Researcher: The target is the RloB domain-containing protein from Collinsella, possibly one domain of it, and the binder is a 93-residue minibinder.
Target sequence: MSVAKNLKRGKPKKSAGDVLFVAVEGKTEEDYISALRRKYRIPGQRLMIHNVGNGPASEVGRFLKELSGNKRYQGVCSSIDYKWCVADTEWEHGWKDCAARPDEIPSRGSSKTLWALSSASFERWLLLHYVPSPPKVNAKRLAAELSKYLPGYSPQHKGLTDQQASELMERLPVALKHAERIRESGCDNDDAFTDVDLLVRQIVAMNSGPLLQ
Starting binder sequence: SADEFAAFLLEKMRQIMRENGFDPDADASEPVEDEIRLPEISRFHFEFKVKRLSEEYANASPEERAEIERRGQEQLERFRQQMEENRAEREAQ

The predicted pose of the binder on its target:
Amino acid sequence: MSVAKNLKRGKPKKSAGDVLFVAVEGKTEEDYISALRRKYRIPGQRLMIHNVGNGPASEVGRFLKELSGNKRYQGVCSSIDYKWCVADTEWEHGWKDCAARPDEIPSRGSSKTLWALSSASFERWLLLHYVPSPPKVNAKRLAAELSKYLPGYSPQHKGLTDQQASELMERLPVALKHAERIRESGCDNDDAFTDVDLLVRQIVAMNSGPLLQ
Amino acid sequence: SADEFAAFLLEKMRQIMRENGFDPDADASEPVEDEIRLPEISRFHFEFKVKRLSEEYANASPEERAEIERRGQEQLERFRQQMEENRAEREAQ
């Protein structure tokens, strides 16, 4: 009968929105997603970004598979609503052994890994901020193309400066329109595509987060 | 040995967690209401990196091992930064 008997009361968790976990290959991707998180004022606990390190898509996928299969971390894993891997194909077709392009976002809480692939590389997504249809070229040449538009960008200096990230964020609506047009046209192929727009749309949608306290 | 290398890095990880007020043995097997386990995710991430480095170490020459050890120290420094950020995030709440 004491009010102090059992103060552990169940209450609704995650009061307003989804929790996303994003594994990335490199610093450029990490900086880009971090800039999105800042622009849309998303708390770190709702959008977690982990740089797994440089490697093939299979290595990024291995990270999430090991997290999902580790009993010691099931409480963490169960709190994540969507798991994304951001990776480059580098025009190596082995990515199909571990990844698939998404048809649609799966239901909330699915254990399925979502792949935001770019072929040949993440710079294809970045180029969409400036041009409607990036050329079908390898990763080195995509980086060279990007250097024509993003001041100070160099493939030798990984990551994005604050200025570079700001310029990309200003062009985000244009990038999304370009990606949507390409997706609707059906003109992409295994050597020239990006699905990063799907991840970005989900992140942008988080900005309608809760007013509630 | 590779096992000793891994054990060294993991013990340093535990020390860094304690320095920042986190329990290196915190149970992450069960969900905690209204809590995202940022320190535990960081711990998993570091453990994953150590596993990869240890596999490289086992097959490395003495010269290669020196470089792998340097990379291990780099990963410890990144982990320290992440723990400081996790602590700042907790304190901002």
């Amino acid at each position: 009968m004491s009010v102090a008997k059992n103060l552990k009361r169940g209450k609704p968790k995650k009061s307003a929105g989804d929790v996303l976990f994003v594994a990335v290959e490199g610093k450029t991707e990490e900086d880009y997603i971090s800039a999105l998180r800042r622009k849309y004022r998303i708390p770190g606990q709702r959008l977690m970004i982990h740089n797994v390190g440089n490697g093939p898509a299979s290595e990024v996928g291995r990270f999430l598979k090991e997290l999902s299969g580790n009993k010691r971390y099931q409480g963490v894993c169960s709190s994540i609503d969507y798991k994304w891997c951001v990776a480059d194909t580098e025009w190596e077709h082995g990515w199909k052994d571990c990844a698939a392009r998404p048809d649609e976002i799966p239901s909330r809480g699915s254990s399925k890994t979502l792949w935001a692939l770019s072929s040949a590389s993440f710079e294809r997504w970045l180029l969409l901020h400036y041009v409607p249809s990036p050329p079908k070229v390898n990763a080195k040449r995509l980086a060279a193309e990007l250097s024509k538009y993003l001041p100070g960008y160099s493939p030798q200096h990984k990551g994005l400066t604050d200025q570079q990230a700001s310029e990309l964020m200003e062009r985000l609506p244009v990038a999304l329109k370009h990606a949507e047009r390409i997706r609707e046209s059906g003109c992409d192929n295994d050597d020239a595509f990006t699905d990063v727009d799907l991840l970005v749309r989900q992140i942008v949608a988080m900005n309608s987060g809760p007013l509630l306290q | 040995s590779a096992d000793e290398f891994a054990a060294f890095l993991l013990e340093k990880m535990r020390q860094i967690m304690r320095e920042n007020g986190f329990d290196p043995d915190a149970d992450a097997s069960e969900p905690v209401e209204d809590e995202i386990r940022l320190p535990e995710i960081s711990r998993f991430h570091f453990e994953f990196k150590v596993k990869r480095l240890s596999e490289e170490y086992a097959n490395a020459s003495p010269e290669e091992r020196a470089e792998i050890e340097r990379r291990g120290q780099e990963q410890l420094e990144r982990f320290r930064q992440q723990m400081e950020e996790n602590r700042a995030e907790r304190e901002a709440q």
Structures and effects alike are computed predictions, and no experiment has confirmed any of them. Could you describe how the variant with p.Phe44Val and p.Phe48Ala fares against the target compared with the starting design, our first running best?

Modeller: It is predicted to fare far worse, so the starting design stays the running best. Both residues sit on the binder's helix 2. Phe44 packs against the target's Phe63, Glu66, Leu67 and Tyr73, and Phe48 against its Arg62, Phe63 and Glu66. With both mutations, the model no longer settles on a reliable placement. The likely reason is size: two aromatic side chains shrink at once.

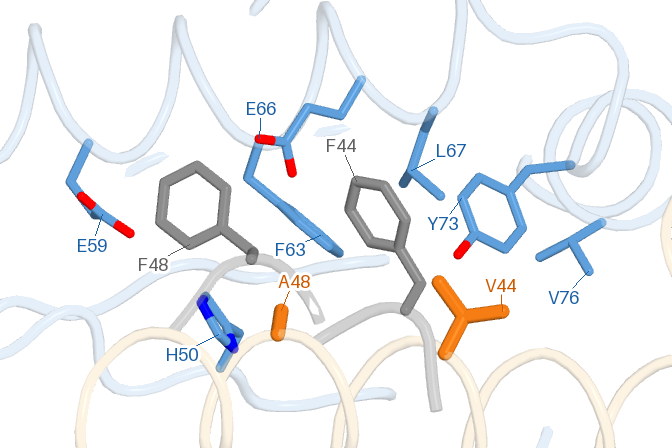
Close-up of p.Phe44Val and p.Phe48Ala, with old side chains in gray, new ones in orange and the target's His50, Glu59, Phe63, Glu66, Leu67, Tyr73 and Val76 in blue. Here and below, any dashes link polar atoms that lie close in one sampled model; some don't hold up in repeat predictions, and the text doesn't count them.

Researcher: How would p.Ile41Phe, p.Glu47Lys and p.Lys51Asp, all on helix 2, change the interaction?

Modeller: They would weaken it greatly, by prediction, and the running best is unchanged. Ile41 packs on the target's Phe21, Met48, His50 and Val76. Glu47 forms a salt bridge with Arg72 and a hydrogen bond with Tyr73, while Lys51 pairs with Glu66. The variant has no dependable pose, so its new contacts can't be read. Reversing two charges that have opposite partners probably hurts, but the share due to p.Ile41Phe is unknown.

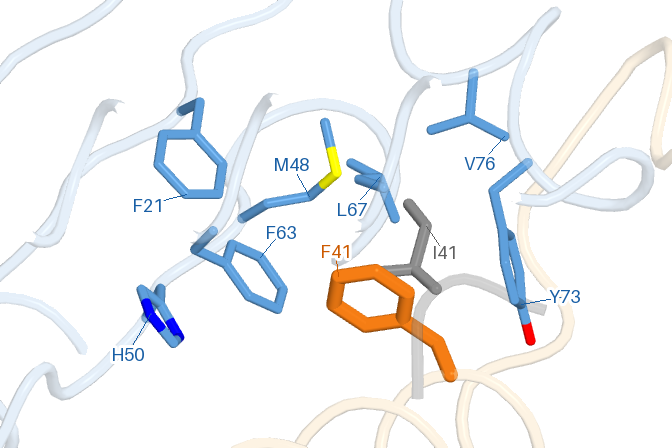
Close-up of p.Ile41Phe with the target's Phe21, Met48, His50, Phe63, Leu67, Tyr73 and Val76.

Researcher: What verdict would you give p.Phe44Lys with p.Glu47Met?

Modeller: Unfavourable; predicted binding goes down by a large margin, and the starting design is kept. Position 44 swaps an aromatic ring for a charged chain where the target offers Phe63, Leu67 and Tyr73. Position 47 gives up the charge that pairs with the target's Arg72. Either loss could plausibly matter, but the binder's placement becomes too uncertain to separate them.

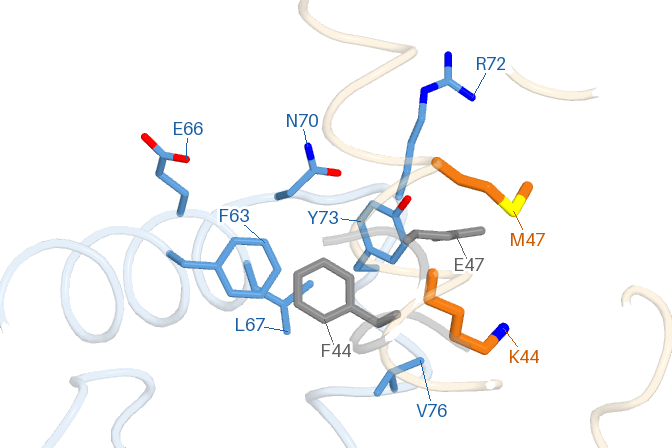
Close-up of p.Phe44Lys and p.Glu47Met with the target's Phe63, Glu66, Leu67, Asn70, Arg72, Tyr73 and Val76.

Researcher: So if I introduce p.Glu30Ser in the loop before helix 2, together with p.Phe44Arg, does binding go down?

Modeller: Yes, it drops sharply in the predictions, and the running best stands. Glu30 only grazes the target's Gly75, so it has little contact to lose. Phe44 has much more, and arginine is a poor chemical match for its mostly hydrophobic and aromatic surroundings. That makes position 44 the likelier source of trouble, though the pair isn't separated and the new pose is unreliable.

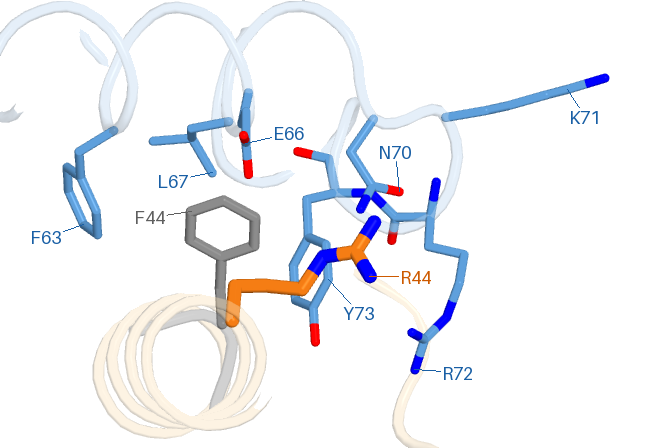
Close-up of p.Phe44Arg, laid onto the earlier design's pose, with the target's Phe63, Glu66, Leu67, Asn70, Lys71, Arg72 and Tyr73.

Researcher: Does the combination of p.Glu33Asn, p.His45Tyr and p.Glu89Ser reduce the binder's affinity?

Modeller: Yes, predicted affinity decreases a great deal, and the variant is set aside. On helix 2, His45 hydrogen-bonds to the target's His50 and to the backbone of Asn51, and packs on His50 and Phe63. Tyr45 still packs there, adds Val52 and bonds to Val52's backbone, but loses both original hydrogen bonds. Ile41 also loses its packing on His50. In helix 3, Ser89 gains a hydrogen bond to Gly44's backbone, while Asn33 loses a slight loop contact. Tyrosine's larger size may disturb a fitted spot, but the three mutations aren't separated.

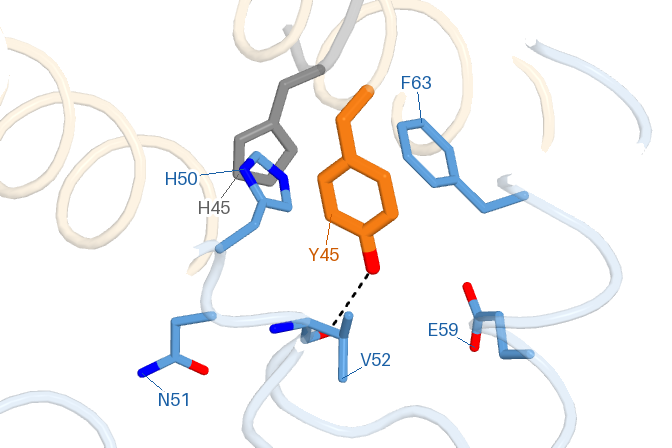
Close-up of p.His45Tyr with the target's His50, Asn51, Val52, Glu59 and Phe63.

Researcher: Does the p.Pro31Thr and p.Phe44Tyr variant represent an improvement in binding?

Modeller: No, a large regression is predicted, and the starting design remains the running best. Pro31, in the loop, packs on the target's Gly75. Tyrosine keeps the aromatic ring at 44 and adds only a hydroxyl, yet the model loses confidence in the whole arrangement. A polar group may be unwelcome at that hydrophobic contact, although p.Pro31Thr could contribute too.

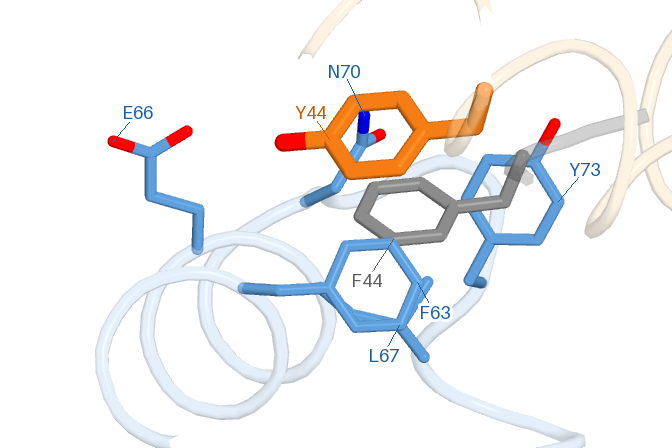
Close-up of p.Phe44Tyr with the target's Phe63, Glu66, Leu67, Asn70 and Tyr73.

Researcher: How does the variant with p.Glu47Pro and p.Phe48Tyr fare compared with the running best?

Modeller: Far worse, by prediction, so nothing is carried forward. Both positions lie within helix 2. Proline disfavors the middle of a helix and also removes Glu47's charge, which faces the target's Arg72. That is a reasonable explanation for the lost pose, but it leaves the effect of p.Phe48Tyr unresolved.

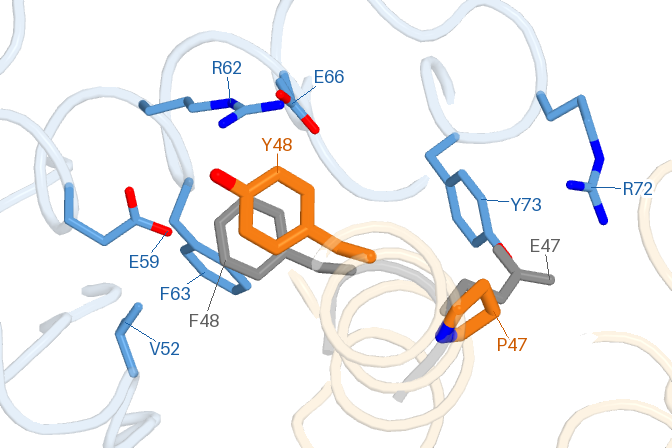
Close-up of p.Phe48Tyr and p.Glu47Pro, laid onto the earlier design's pose, with the target's Val52, Glu59, Arg62, Phe63, Glu66, Arg72 and Tyr73.

Researcher: How would p.Pro31Ala, p.Phe48Val and p.Glu89Gln change the interaction?

Modeller: They would weaken it greatly in the predictions, and the running best is retained. The binder shifts on the target. Val48 touches His50, Phe63 and Leu67 instead of Arg62, Phe63 and Glu66, and Ala31 barely reaches Gly75. Ser29, Arg37 and Leu38 each lose a packing contact, while Ile36 and His45 gain some. Valine's smaller, non-aromatic side chain may anchor the helix less well, but this trio can't assign the blame.

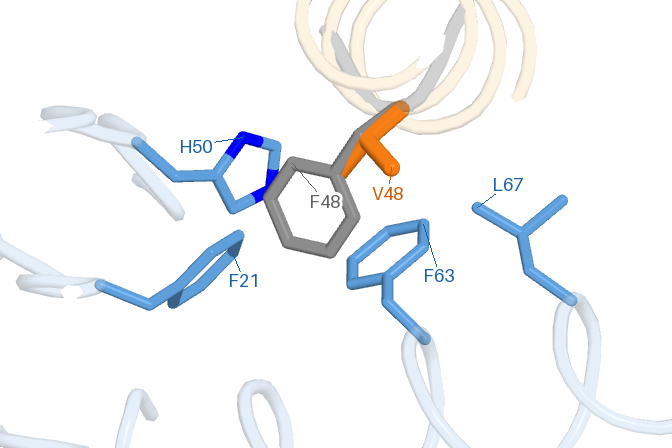
Close-up of p.Phe48Val, with the old binder laid onto the new pose, and the target's Phe21, His50, Phe63 and Leu67.

Researcher: What verdict would you give p.Glu33Gln, p.Ser42Ala and p.Gln82Ile?

Modeller: Neutral; predicted binding is about flat, and the starting design is kept. All three residues sit at the edge of the contact. Gln33 lightly touches the target's Leu7, Lys8, Gly10 and Pro12, while residues 42 and 82 merely brush His50, as before. The pose shifts, adding backbone hydrogen bonds to Arg72 from Pro24 and Ala28 but losing Pro31's packing on Gly75. With such slight contacts at the mutated positions, a small net effect is unsurprising.

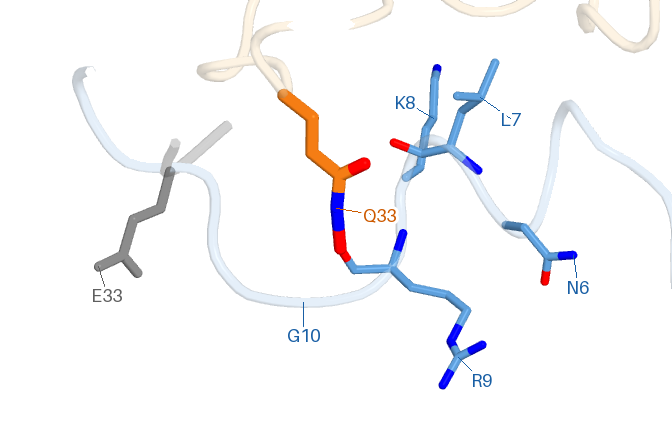
Close-up of p.Glu33Gln, with the old binder laid onto the new pose, and the target's Asn6, Leu7, Lys8, Arg9 and Gly10.

Researcher: So if I introduce p.Ile36Gly, p.Phe44Gln and p.Glu89Tyr, does binding go down?

Modeller: Yes, it falls steeply by prediction, and the running best doesn't change. Ile36, on helix 2, packs on the target's Val19, Gln45 and Met48; Gly36 has no lasting contact. Gln44 keeps only Tyr73 from Phe44's four partners. The loop also loses contacts at Ser29 and Pro31. The loss of hydrophobic side chains at 36 and 44 probably contributes, in unknown proportions.

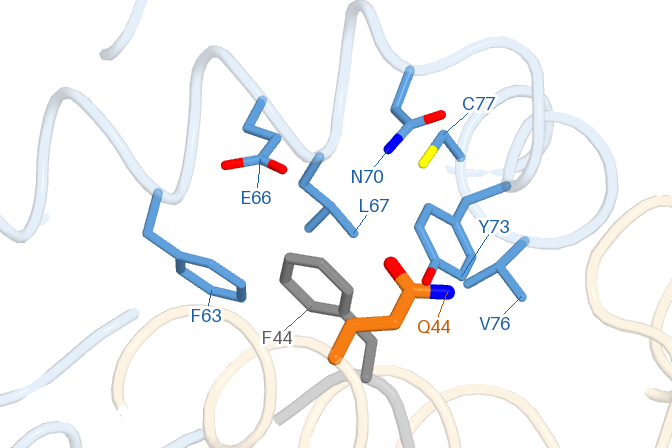
Close-up of p.Phe44Gln with the target's Phe63, Glu66, Leu67, Asn70, Tyr73, Val76 and Cys77.

Researcher: Does pairing p.Ser29Asp in the loop with p.Arg43Lys on helix 2 reduce affinity?

Modeller: Yes, predicted affinity decreases, though less drastically than in the previous variant. The running best stays. Ser29 makes backbone hydrogen bonds with the target's Arg72 and Gly75; Asp29 keeps only the one with Gly75 and no longer packs on Arg72. Lys43 still hydrogen-bonds to Tyr73 but loses Arg43's packing there. Fewer contacts at both sites fit the result, without showing which matters more.

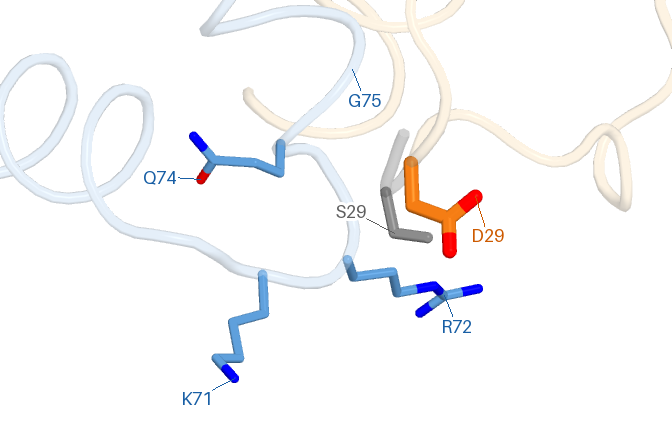
Close-up of p.Ser29Asp with the target's Lys71, Arg72, Gln74 and Gly75.

Researcher: Does the p.Ser29Gln and p.Arg52Tyr variant represent an improvement?

Modeller: No, a regression is predicted, and the starting design holds its place. Gln29 keeps both backbone hydrogen bonds but loses the packing on Arg72. On helix 2, Arg52 has a salt bridge with the target's Glu59; Tyr52 instead packs on Arg62 and hydrogen-bonds to Glu66. Ile41 and Phe48 lose some packing as well. Tyrosine's lack of charge, which rules out that salt bridge, is a plausible part of the cost.

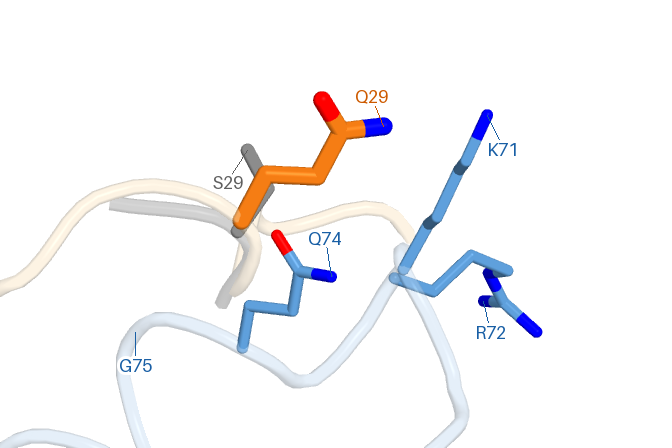
Close-up of p.Ser29Gln with the target's Lys71, Arg72, Gln74 and Gly75.

Researcher: How does the variant with p.Ala28Pro and p.Phe48Met fare?

Modeller: It is predicted to fare worse, and is not carried forward. In the loop, Pro28 packs on the target's Arg72 and Tyr73 but loses Ala28's backbone hydrogen bond with Gly75. Met48 keeps Phe63 and Glu66 but not Arg62. Neighboring Ser29, Pro31 and Arg43 lose contacts too. Proline's restricted backbone may disturb the loop, while methionine lacks phenylalanine's ring; the two effects remain entangled.

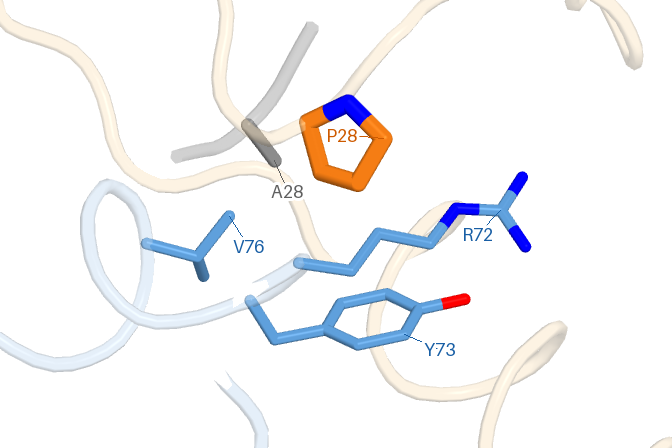
Close-up of p.Ala28Pro with the target's Arg72, Tyr73 and Val76.

Researcher: How would p.Phe44Lys, p.Lys51Ile and p.Glu55Trp, all on helix 2, change the interaction?

Modeller: They would weaken it greatly, according to the predictions, leaving the running best as it was. Lys51 and Glu55 form salt bridges with the target's Glu66 and Arg62, and neither replacement can do so. Lysine also puts a charge in Phe44's hydrophobic setting. Those losses may add up, but no trustworthy pose shows what replaces them.

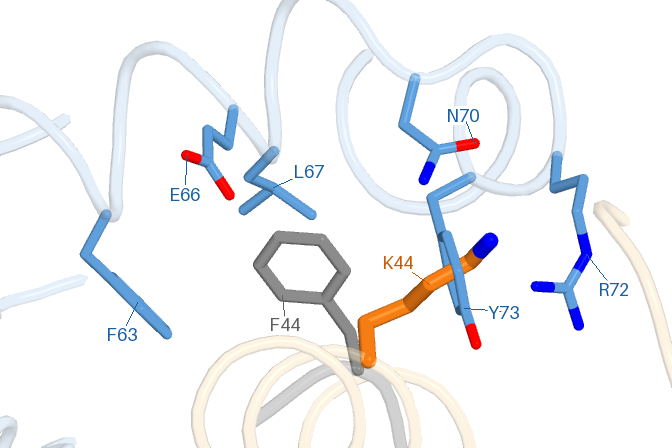
Close-up of p.Phe44Lys, laid onto the earlier design's pose, with the target's Phe63, Glu66, Leu67, Asn70, Arg72 and Tyr73.

Researcher: What verdict would you give p.Ala28Arg, p.Ser29Gln and p.Phe44Tyr?

Modeller: Unfavourable; predicted binding goes down strongly, and the starting design is still the running best. Tyr44 keeps all four of Phe44's target partners and adds Asn70, so its own contacts don't explain the drop. In the loop, Arg28 sits near the target's Arg72, and Gln29 has no lasting contact. Like-charge repulsion at 28 may therefore contribute.

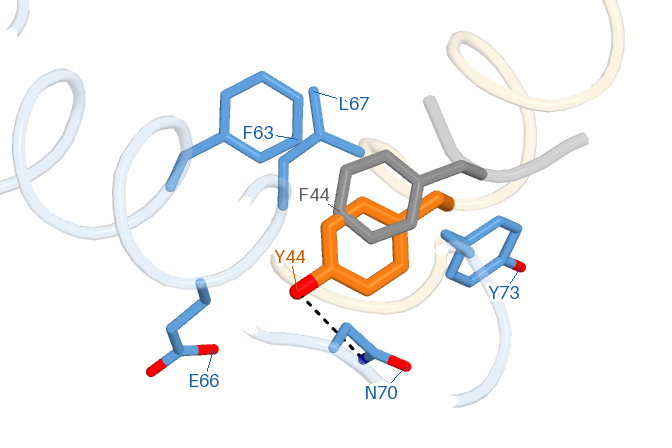
Close-up of p.Phe44Tyr with the target's Phe63, Glu66, Leu67, Asn70 and Tyr73.

Researcher: So if I introduce p.Ala28Val, p.Glu30Gln and p.Arg37Leu, does binding go down?

Modeller: No, it goes up in the predictions, and this variant becomes the running best. Val28 keeps the backbone hydrogen bond with the target's Gly75 and packs on Val76 as well as Tyr73. On helix 2, Leu37 packs on Met48, Val76 and Ser79, where Arg37 reached only Val76. Gln30 still just grazes Gly75. Ser29 and Pro31 lose contacts, so the gain isn't uniform. More hydrophobic contact at 28 and 37 is the likely benefit, shared in unknown parts.

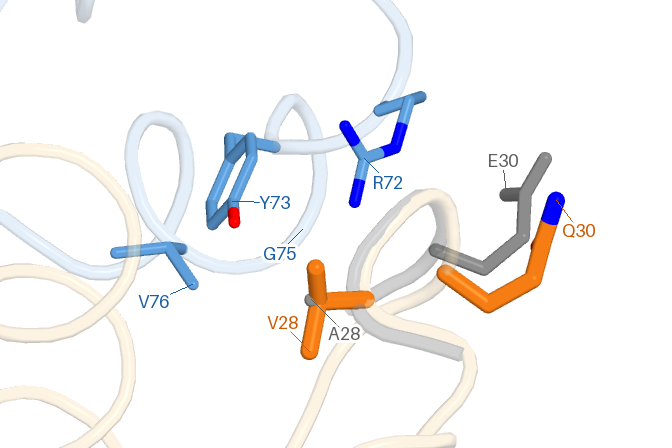
Close-up of p.Ala28Val and p.Glu30Gln with the target's Arg72, Tyr73, Gly75 and Val76.

Researcher: Starting from that variant, does p.Leu37Gln with p.Leu38Ile and p.Glu89Leu reduce affinity?

Modeller: Yes, predicted affinity decreases greatly, so the Val28, Gln30 and Leu37 variant stays the running best. Gln37 keeps Val76 but loses Met48 and Ser79. Ile38 keeps Met48 but loses His50, and Leu89 can't form Glu89's salt bridge with the target's Arg37. A polar side chain at 37 probably suits this hydrophobic patch less well, though all three mutations cost contacts.

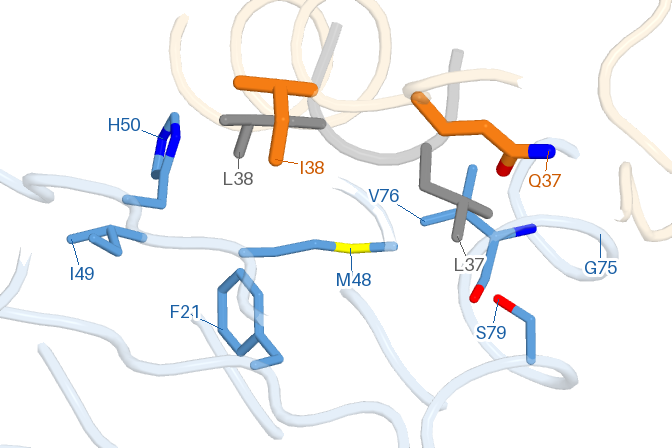
Close-up of p.Leu37Gln and p.Leu38Ile with the target's Phe21, Met48, Ile49, His50, Gly75, Val76 and Ser79.

Researcher: Does adding p.Arg52Asp and p.Asn59Lys to the running best represent an improvement?

Modeller: Yes, an improvement is predicted, and both mutations are carried forward. Arg52 pairs with the target's Glu59 but lies close to the like-charged Arg62; Asp52 forms a salt bridge with Arg62 instead. Lys49 now pairs with Glu59, and Ser29 regains its backbone hydrogen bond with Gly75, although Glu47 loses its salt bridge with Arg72. Better charge matching around 52 is the likely reason. Lys59 has no lasting target contact, so its contribution is unclear.

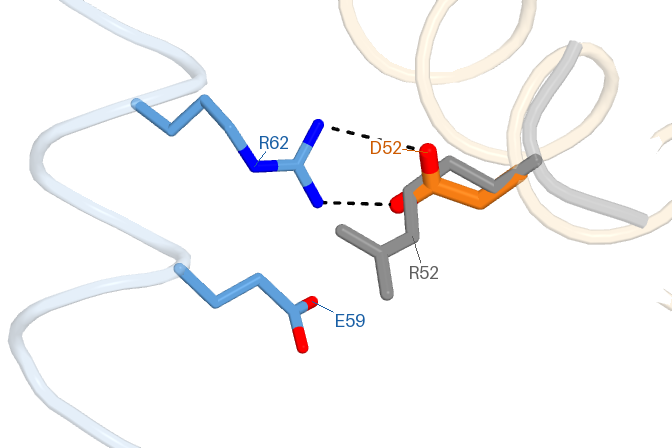
Close-up of p.Arg52Asp with the target's Glu59 and Arg62.

Researcher: Which design is best overall, and what does this target want from a binder?

Modeller: That last variant is the overall best, and is predicted to be far better than the starting design. It carries p.Ala28Val, p.Glu30Gln, p.Arg37Leu, p.Arg52Asp and p.Asn59Lys.
Final binder sequence: SADEFAAFLLEKMRQIMRENGFDPDADVSQPVEDEILLPEISRFHFEFKVKDLSEEYAKASPEERAEIERRGQEQLERFRQQMEENRAEREAQ

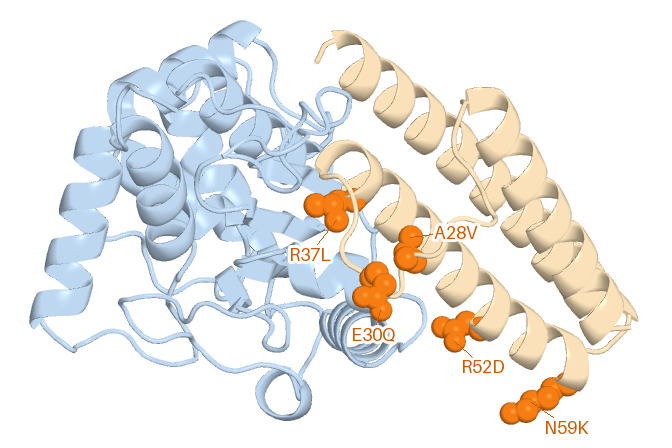
The whole final complex, with the target in pale blue, the binder in pale orange and the side chains that differ from the start as orange spheres.

Modeller: The predictions favor a helix 2 with a hydrophobic face. Phenylalanine is the best choice seen at 44, against the target's Phe63, Leu67 and Tyr73, and at 48, beside Arg62, Phe63 and Glu66. Every replacement tried at either position came in a worse variant, always with other mutations. Leucine suits 37, near Met48 and Val76; glutamine there came with a large predicted loss, again in company. Ile41 and His45 are best kept on present evidence.

Around that face, charges should oppose their neighbors: aspartate at 52 toward Arg62, and lysine at 49 toward Glu59. Glu47 is worth keeping, since lysine, methionine and proline all appeared in much worse variants. In the loop, valine at 28 and serine at 29 look favorable, while arginine or proline at 28 is best avoided. The edge positions 42 and 82 look more tolerant, from one neutral variant. Because most mutations came in groups, these are leanings, not isolated effects.